# Shaping an antibody against a BrnT family toxin

A tryptophan sits between two aspartates in a loop of the target, a bacterial BrnT family toxin, putting a large aromatic ring right beside negative charge. This loop and the neighboring helices and strands form the site for an antibody Fv. Every structure and binding effect described here comes from computation, and none has been measured in a laboratory.

Target sequence: MRVGRKQAPGTLRLRGLDFALVNAIDWDTATYRRRERGGEVRYVSLAMLGDRLHHVVWTPRGRNTRIISMRKANDREIARYEQEQT

Starting Fv: VH: EVQLVESGGGLVQPGGSLRLSCATSGFTFSDYSMSWVRQPPGKALEWLGFIRRELSKYTTEYSASVKGRFSISRDNSQSILYLQMNTLRAEDSATYYCARNPLPPFAFAYWGQGTSVTVSS VL: DIVMTQSPSSLAVSAGEKVTMSCKSSQSFSSSRNVDDALAWYQQKPGQSPKLLIYWASTRDSGVPDRFTGSGSGTDFTLTINGVQAEDLAVYYCKQGYPTPTFGGGTKLELK

The predicted pose of the binder on its target:
């Protein structure tokens, strides 16, 4: 898989790249938290992309999903993810 | 435009079998998990099960009410979702809907029009 | 198993009135995979398929009028219609849970 292999922090994605990235994320085993910031609803997930856990900030956009930011999860996030899988 | 069209409903005797189809178009079928939901006349919606997308290796889950009697499959080359219903009972009489699971997979925004199944002597 | 209980089972109101209906789960969702905000509301008009109104407890689906408001958390959720209109005649269902979601029994809205 070439698209989204090494996404730089803070990189915003064009609509087509968001679509491919959303499809590559394992939402079935992800965690989910709702956040509101300045009247905007956002969601934070710890989710696998390939063999690496990522911290994904996203929001629904119509019937689609918009990735706001994405980075590799840190050690504390990985530990929390593993606890929440039980 | 996302479209889901159920077919294959009809009248069947108790103990019989029936296979429902959900023809899909307007999206890459293998990218999405797909659900079956039914509604007996005048009653609430009941989720029956789903089959997961390609990324999740097409695994299935079923409600307790149909597990062992119903099976869900998909033909990704034709973009068709199936529901095989065996050992049908009168209480299986309902309108059957297919729905596309979103990513993330929590709410059904796309539904078919439904197909009616009547289980009666 | 989680049971979703909706109340009232039916109600009748005049156009322009405020309507509030309840959805309660028998258990709190404790896992972040099945977040407590993963509750959806659907509208079903006679002879039609269900239509998504609200997801994640309070987020309106695209094209849903501002008069529809979802709220609540934990085990108690509410759908409010501020200024009911004739086209709002329907049965309203809540749904919660993953991978095995459960629908509530529905609330039928009638206009006088």
């Amino acid at each position: 898989m070439r698209v989204g292999r090494k996404q730089a922090p803070g990189t915003l994605r064009l609509r087509g790249l968001d679509f491919a990235l959303v499809n590559a994320i394992d939402w079935d085993t992800a965690t989910y938290r709702r956040r509101e910031r300045g009247g905007e609803v956002r969601y934070v997930s710890l989710a696998m992309l390939g063999d690496r856990l990522h911290h994904v900030v996203w929001t629904p956009r119509g019937r689609n999903t918009r990735i706001i930011s994405m980075r590799k999860a840190n050690d504390r996030e990985i530990a929390r993810y593993e606890q929440e899988q039980t | 435009e996302v479209q889901l069209v159920e077919s294959g409903g009809g009248l069947v005797q108790p103990g019989g079998s029936l296979r429902l189809s959900c023809a899909t178009s307007g999206f890459t079928f293998s990218d999405y998990s797909m659900s079956w939901v039914r509604q007996p006349p005048g009653k609430a919606l009941e989720w029956l099960g789903f089959i997961r997308r390609e990324l999740s290796k097409y695994t299935t889950e079923y409600s307790a009410s149909v597990k062992g009697r119903f099976s869900i499959s998909r033909d990704n080359s034709q973009s068709i979702l199936y529901l095989q219903m065996n050992t049908l009972r009168a209480e299986d009489s309902a309108t059957y809907y297919c729905a596309r699971n979103p990513l993330p997979p929590f709410a059904f925004a796309y539904w078919g029009q439904g197909t009616s199944v009547t289980v009666s002597s | 198993d989680i049971v979703m209980t909706q109340s009232p089972s039916s109600l009748a109101v005049s156009a322009g009135e405020k309507v509030t209906m309840s959805c309660k789960s028998s258990q709190s969702f404790s896992s972040s995979r099945n977040v407590d905000d993963a509750l959806a509301w659907y509208q079903q008009k006679p002879g039609q398929s269900p239509k998504l109104l609200i997801y994640w407890a309070s987020t309106r689906d695209s094209g849903v009028p501002d008069r529809f408001t979802g709220s609540g958390s934990g085990t108690d959720f509410t759908l409010t219609i501020n200024g009911v209109q004739a086209e709002d005649l329907a049965v309203y269902y809540c749904k919660q849970g993953y991978p095995t979601p459960t629908f509530g029994g529905g609330t039928k809205l009638e206009l006088k």

Heavy- and light-chain residues carry the prefixes H: and L:, and target residues carry none. Numbering runs sequentially along each chain rather than following an antibody scheme.

At the start, CDR-H3 lies against the tryptophan, W27, and reaches Y32, W58 and R63. CDR-H1 and CDR-H2 meet the stretch from N23 to D28, while the light chain covers the strand around Y32 and extends to R63. Each variant is built from the template, the best design so far, and compared with it.

## 1. H:F106I and L:S62T

If H:F106I and L:S62T go ahead, the template is predicted to be matched as a binder. In CDR-H3, H:F106 rests against Y32, a contact that isoleucine does not keep. In CDR-L2, serine only grazes G62 and threonine has no steady partner. The aromatic pairing with Y32 appears dispensable, and the template stays.

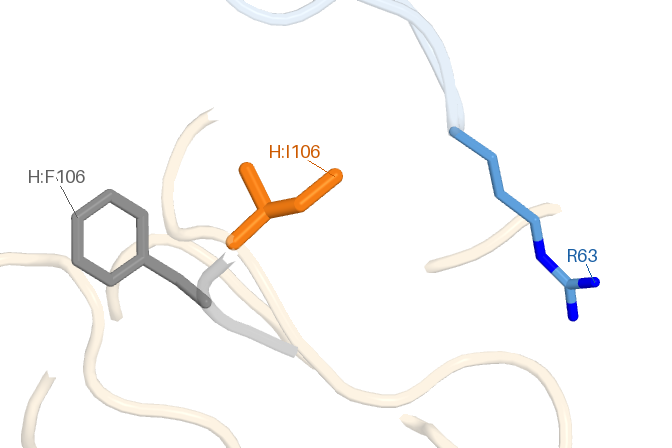
H:F106I near R63, with the old side chain in gray, the new one in orange and the target in blue. These views use one predicted model apiece and draw its polar contacts as dashes; only those that persist from model to model count as bonds in the text.

## 2. H:L55M, H:P105I and H:F106W

Consider H:L55M, H:P105I and H:F106W, which together worsen predicted binding. In CDR-H2, methionine extends the leucine's contact with D26 to A24 and I25. Tryptophan still meets Y32, while H:I105 loses the proline's faint touch on W27, D28 and Y32. These modest changes do not explain the decline, and the mutations are dropped.

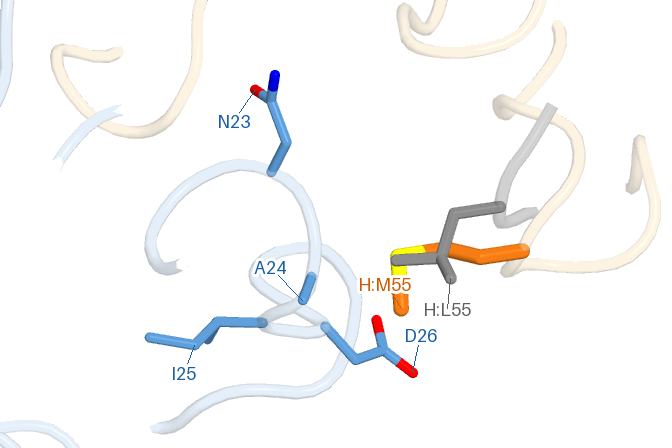
H:L55M beside N23, A24, I25 and D26.

## 3. H:Y32E, H:P104A and H:Y110W

This variant adds H:Y32E, H:P104A and H:Y110W to the template and is the weaker binder in the model. H:P104 nestles among W27, Y32, W58 and T65, whereas alanine merely brushes R63 and N64. H:E32 loses a slight contact with F19, and H:W110 loosens against R63. The Fv shifts, breaking the H:R52 salt bridge to D28. Removing a rigid ring from an aromatic cluster is a plausible cause.

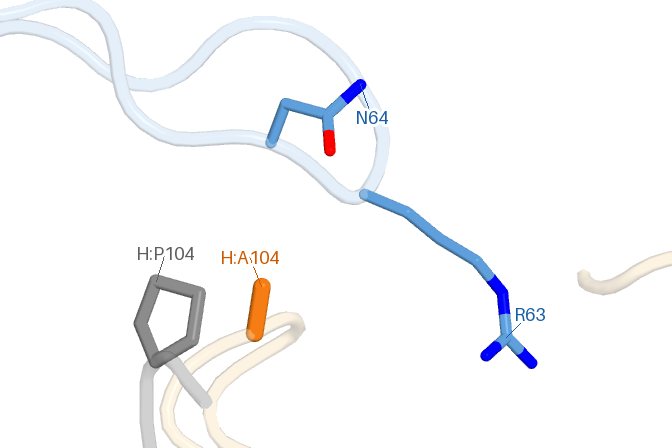
H:P104A with R63 and N64, the old binder overlaid on the new pose.

## 4. L:N34Y, L:V35I and L:Y98G

With L:N34Y, L:V35I and L:Y98G, the variant is expected to match the template, which remains in place. In CDR-L1, neither residue at L:34 holds the target, and L:I35 adds R33 to the valine's contact with Y32. Glycine in CDR-L3 gives up the tyrosine's packing and hydrogen bond with D28. Either that bond matters little or the other changes offset it.

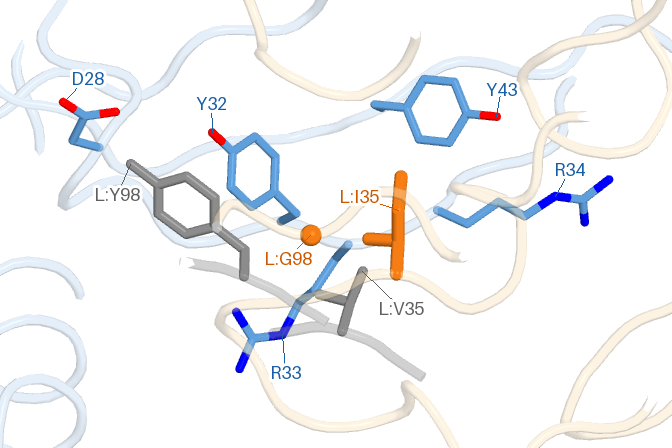
L:V35I and L:Y98G with D28, Y32, R33, R34 and Y43.

## 5. H:L55N, H:P104M and H:P105H

Consider H:L55N, H:P104M and H:P105H, a set computed to worsen binding. H:N55 only skims D26 and its neighbors, and H:H105 finds no partner. H:M104 keeps W27, W58 and T65 but loses Y32. Next door, H:L103 lets go of N23, W27 and its backbone hydrogen bond to T65. Proline restricts the backbone, so replacing both probably unsettles the loop.

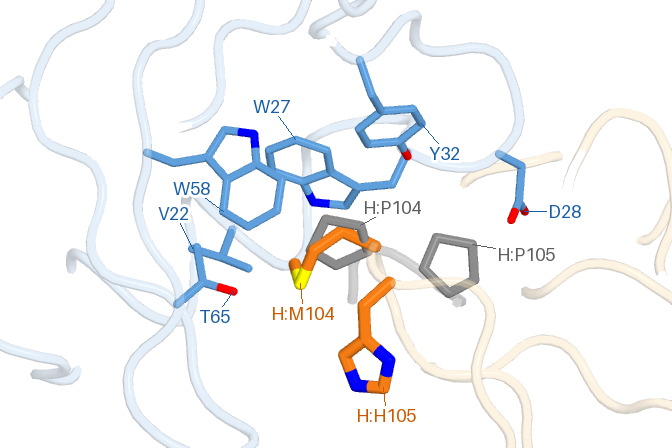
H:P104M and H:P105H among V22, W27, D28, Y32, W58 and T65.

## 6. H:R53L and H:L55I

The variant carrying H:R53L and H:L55I is predicted to bind more weakly than the template. H:R53 hydrogen-bonds to the backbone of N23 and I25, where a helix gives way to a loop. Exposed carbonyls at a helix end suit a positive donor, and leucine offers them nothing. H:I55 moves from D26 to A24, and the pose shifts, costing the bonds from H:D31 to N23 and H:S56 to D28.

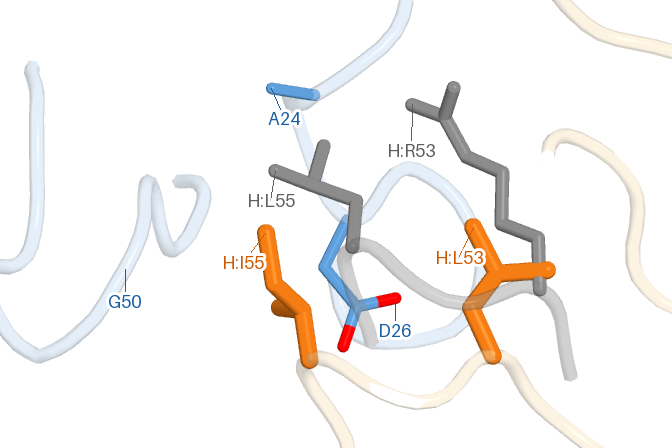
H:L55I and H:R53L with A24, D26 and G50, the old binder overlaid on the new pose.

## 7. H:R52Y, L:V35T and L:T59M

If H:R52Y, L:V35T and L:T59M are made, modelled binding stays level, so the template stands. H:Y52 trades the salt bridge with D28 for simple packing, and L:T35 meets Y32 as valine does. L:M59 loses the hydrogen bond to Y43 and just reaches P60. The salt bridge seems replaceable, perhaps because water already competes for surface charges.

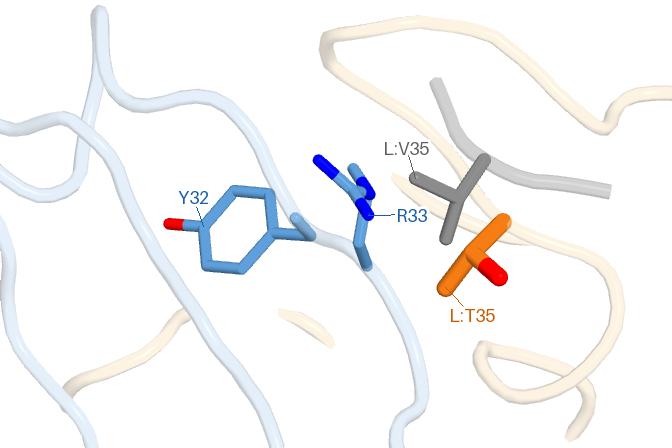
L:V35T beside Y32 and R33.

## 8. H:L55F, H:P104D and L:T59V

Consider H:L55F, H:P104D and L:T59V, which lower predicted affinity. H:F55 stays against D26, and L:V59 swaps the Y43 bond for contact with G62. H:D104 touches V22 and hydrogen-bonds to T65 but abandons the aromatic cluster. The Fv moves, and H:L103 loses W27. A carboxylate is costly to strip of water and is probably a poor partner for these rings.

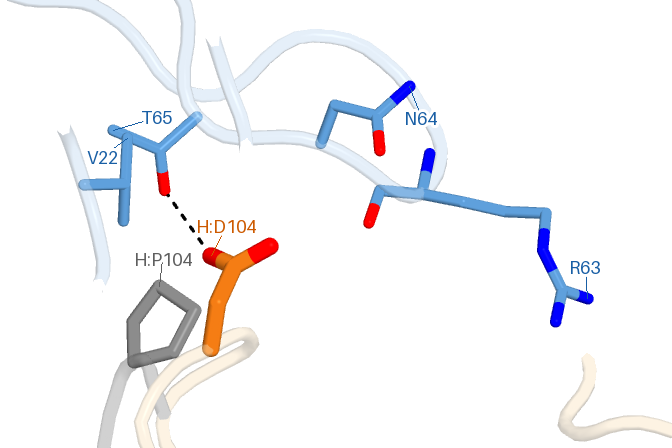
H:P104D with V22, R63, N64 and T65, the old binder overlaid on the new pose.

## 9. H:R53V and L:S32A

Built from the template with H:R53V and L:S32A, this variant is the weaker binder by prediction. Valine cannot make the arginine's bonds to N23 and I25. L:A32 loses the serine's contact with T31 and backbone bond with Y32, and hardly reaches E84. The pose shifts and the H:D31 and H:S56 bonds break again, suggesting that H:R53 steadies its neighbors.

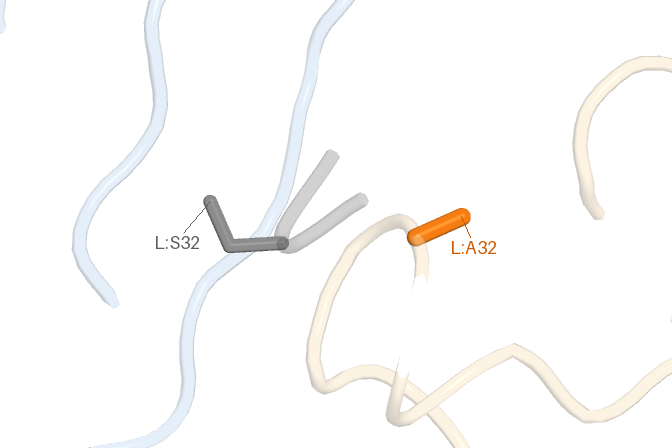
L:S32A, with the old binder overlaid on the new pose and no target residue near enough to draw.

## 10. H:D31W, H:R52H and H:R53Y

If H:D31W, H:R52H and H:R53Y go ahead, the template is expected to remain the better binder. H:W31 exchanges the hydrogen bond to N23 for packing against F19 and N23. H:H52 holds D28 by a hydrogen bond instead of a salt bridge. H:Y53 bonds to D26 and the backbone of I25 and W27. These plentiful contacts do not explain the result, though losing both positive charges beside an acidic loop might.

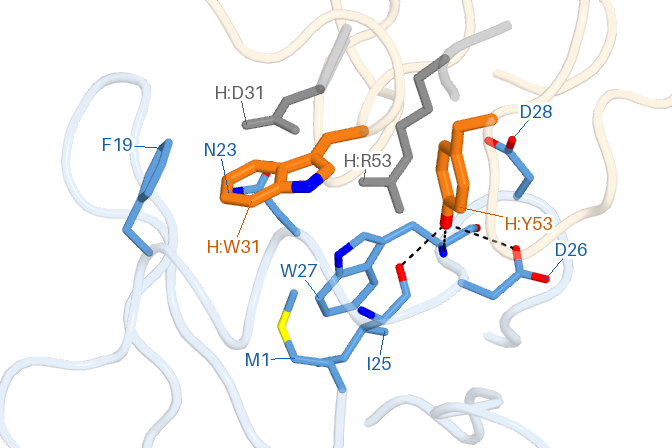
H:R53Y and H:D31W with F19, N23, I25, D26, W27 and D28.

## 11. H:R53S and H:L103I

Consider H:R53S and H:L103I, a pair that weakens binding in the model. Serine can donate a hydrogen bond but seems too short to reach the backbone that arginine holds. H:I103 keeps W27 and the T65 bond while losing V22 and N23. H:D31, H:L55 and H:S56 also lose contacts, much as in earlier variants with an aliphatic residue at H:53.

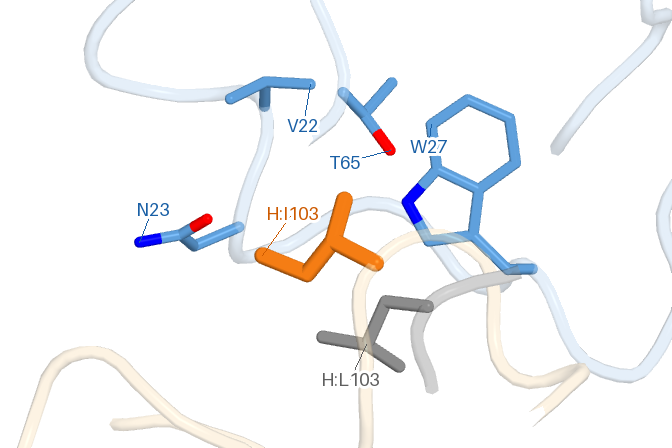
H:L103I among V22, N23, W27 and T65.

## 12. L:V35Q and L:D36A

The L:V35Q and L:D36A variant is predicted to be the stronger binder and becomes the template. Previously, L:V35 leans on Y32 and L:D36 has no steady contact. Now both positions form backbone hydrogen bonds with Y32. L:Q35 lies against R33, L:A36 tucks against Y32, R33, R34 and Y43, and L:R33 gains a bond to the backbone of A30. CDR-L1 appears to settle along the strand, whose edge offers backbone partners.

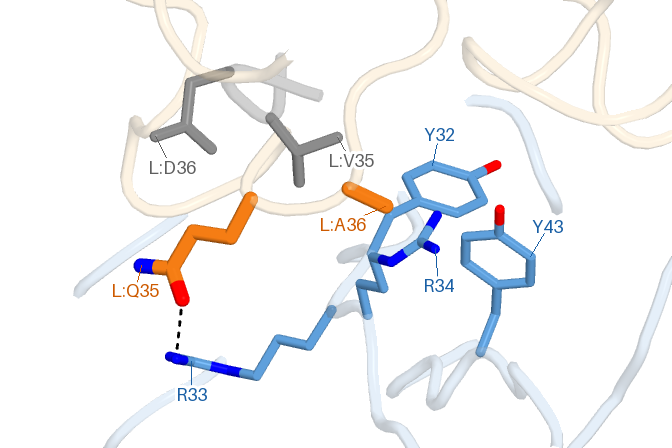
L:V35Q and L:D36A against Y32, R33, R34 and Y43.

## 13. H:A109Q and L:A36Q

With H:A109Q and L:A36Q, the new template is matched in computed binding and is retained. H:Q109 lies against R63 as alanine does. L:Q36 loses all of the alanine's contacts, and L:R33 releases T29 and A30. The contacts do not explain why this costs so little, but alanine at L:36 seems not to be essential.

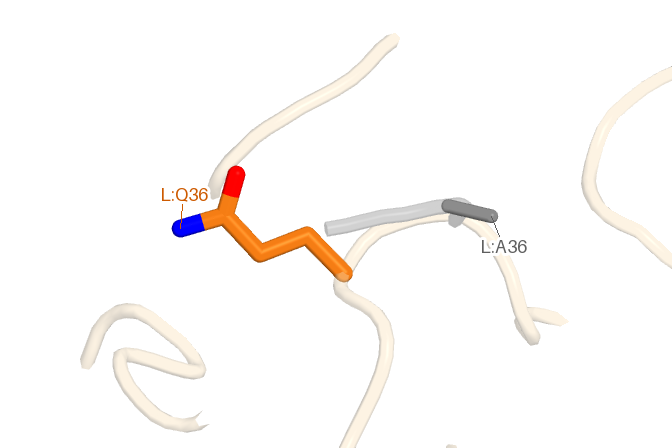
L:A36Q, with the old binder overlaid on the new pose and no target residue near enough to draw.

## 14. H:L55N and L:S32Y

Consider H:L55N and L:S32Y, which leave predicted binding alone and are not kept. H:N55 gives up D26 for a light touch on N23, A24 and I25. L:Y32 loses the serine's contact with E84, and L:Y98 parts from D28. These contacts look peripheral, which also points toward the proline mutations as the trouble in variant 5.

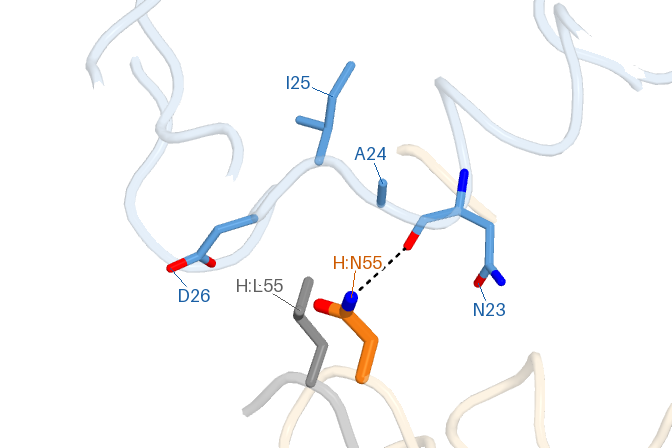
H:L55N beside N23, A24, I25 and D26.

## 15. L:S32G, L:N34Y and L:A36D

The variant with L:S32G, L:N34Y and L:A36D is modelled as neither stronger nor weaker, so the template stays. L:G32 trades contact with E84 for a backbone bond to R33, and L:34 grazes Y32 either way. The restored aspartate loses the alanine's contacts, while L:Q35 gains packing against Y32. This hints that L:Q35 supplies much of the earlier gain, although no variant isolates it.

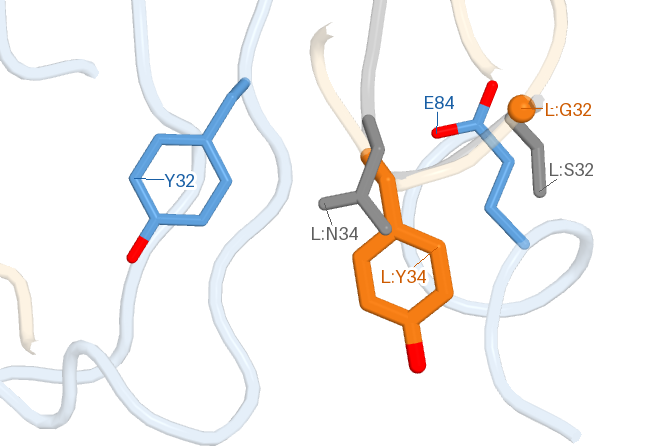
L:S32G and L:N34Y with Y32 and E84.

## 16. H:P105I and L:T59S

If H:P105I and L:T59S go ahead, the template is predicted to be outperformed, and this variant replaces it. Where proline only skims W27, D28 and Y32, isoleucine lies against R63, whose long side chain offers a nonpolar flank. The smaller L:S59 sits closer against P60, and L:D61 gains a bond to the R63 backbone. H:L103 picks up D28 but loses V22 and T65. H:I105 finds no partner in variant 2, so its value probably depends on its surroundings.

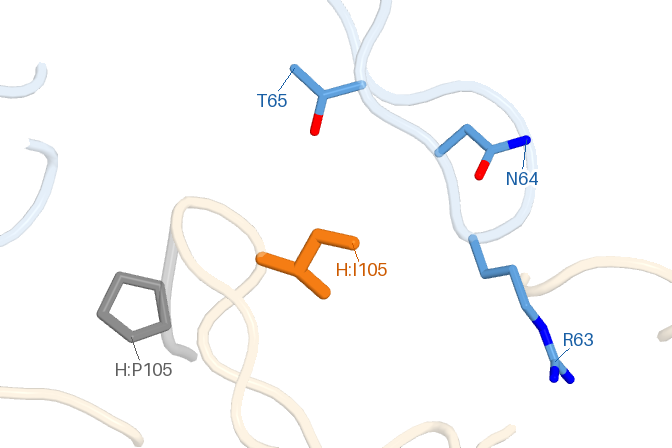
H:P105I with R63, N64 and T65, the old binder overlaid on the new pose.

## 17. H:F106L, H:A109D and L:S32G

Consider H:F106L, H:A109D and L:S32G, which improve predicted binding and are carried forward. H:L106 preserves the contact with Y32. H:D109 adds a backbone hydrogen bond to R63 and places negative charge nearby, though without a salt bridge. L:D61 loses its bond to the R63 backbone. L:G32 surrenders the serine's bonds to R33 and E84, while neighboring L:R33 gains A30 and T31. Charge complementarity and a more flexible CDR-L1 may both contribute.

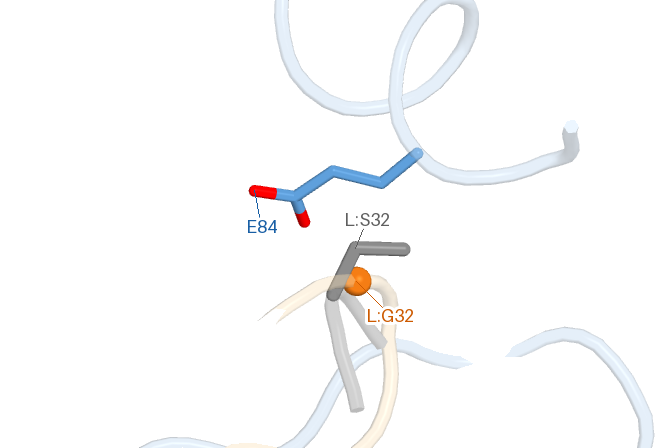
L:S32G near E84.

## 18. H:Y32F and H:Y110F

Made from this template, the H:Y32F and H:Y110F variant is expected to bind about as well and is not adopted. Each mutation removes a hydroxyl. H:F32 loses a marginal touch on F19, and H:F110 keeps its ring against R63 without the hydrogen bond. The ring seems sufficient there.

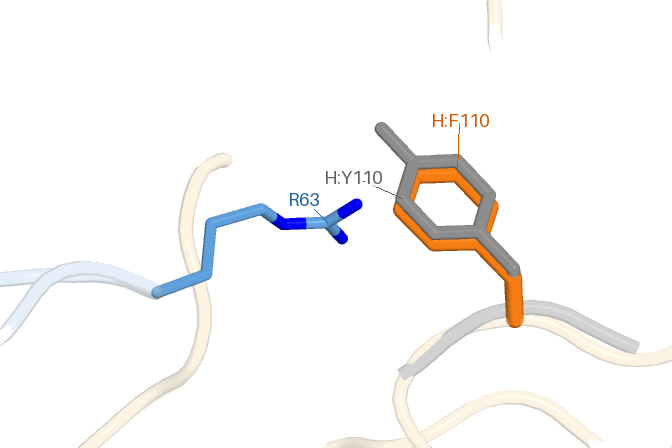
H:Y110F beside R63.

## What the target wants from a binder

The best design is variant 17, predicted to bind far better than the start, with a confidently modelled interface. It carries H:P105I, H:F106L, H:A109D, L:S32G, L:V35Q, L:D36A and L:T59S.

Final Fv: VH: EVQLVESGGGLVQPGGSLRLSCATSGFTFSDYSMSWVRQPPGKALEWLGFIRRELSKYTTEYSASVKGRFSISRDNSQSILYLQMNTLRAEDSATYYCARNPLPILAFDYWGQGTSVTVSS VL: DIVMTQSPSSLAVSAGEKVTMSCKSSQSFSSGRNQADALAWYQQKPGQSPKLLIYWASSRDSGVPDRFTGSGSGTDFTLTINGVQAEDLAVYYCKQGYPTPTFGGGTKLELK

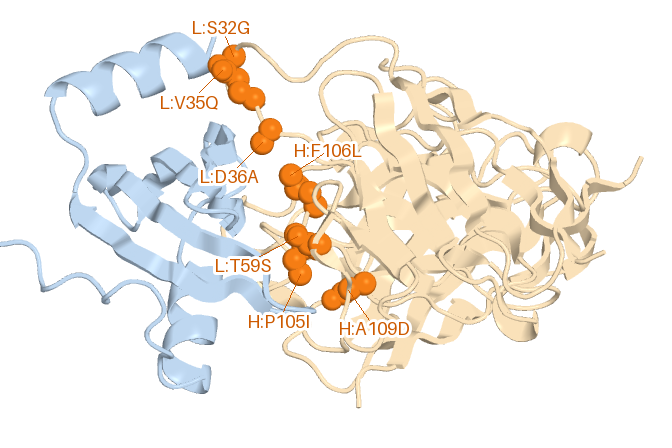
The final complex, with the target in pale blue, the binder in pale orange and side chains that differ from the start as orange spheres.

The predictions favor keeping a long, positive donor at H:53 for the backbone of N23 and I25, and a compact, rigid proline at H:104 against W27, W58 and T65, with H:L103 alongside. Every variant that replaces H:R53 or H:P104 fares worse, although each carries other mutations too.

Along the Y32 strand, the models favor backbone pairing by CDR-L1, with glutamine at L:35, L:R33 reaching along the target and, less critically, alanine at L:36. Around R63, they favor nonpolar contact from H:I105, a ring at H:110 and nearby acids at H:109 and L:61, with a small serine at L:59 against P60.

Positions H:52, H:55, H:106, L:32 and L:98 appear more forgiving. The predictions argue against shortening or neutralizing H:53, putting charge into the aromatic cluster at H:104, and assuming that larger side chains with more contacts make a better binder.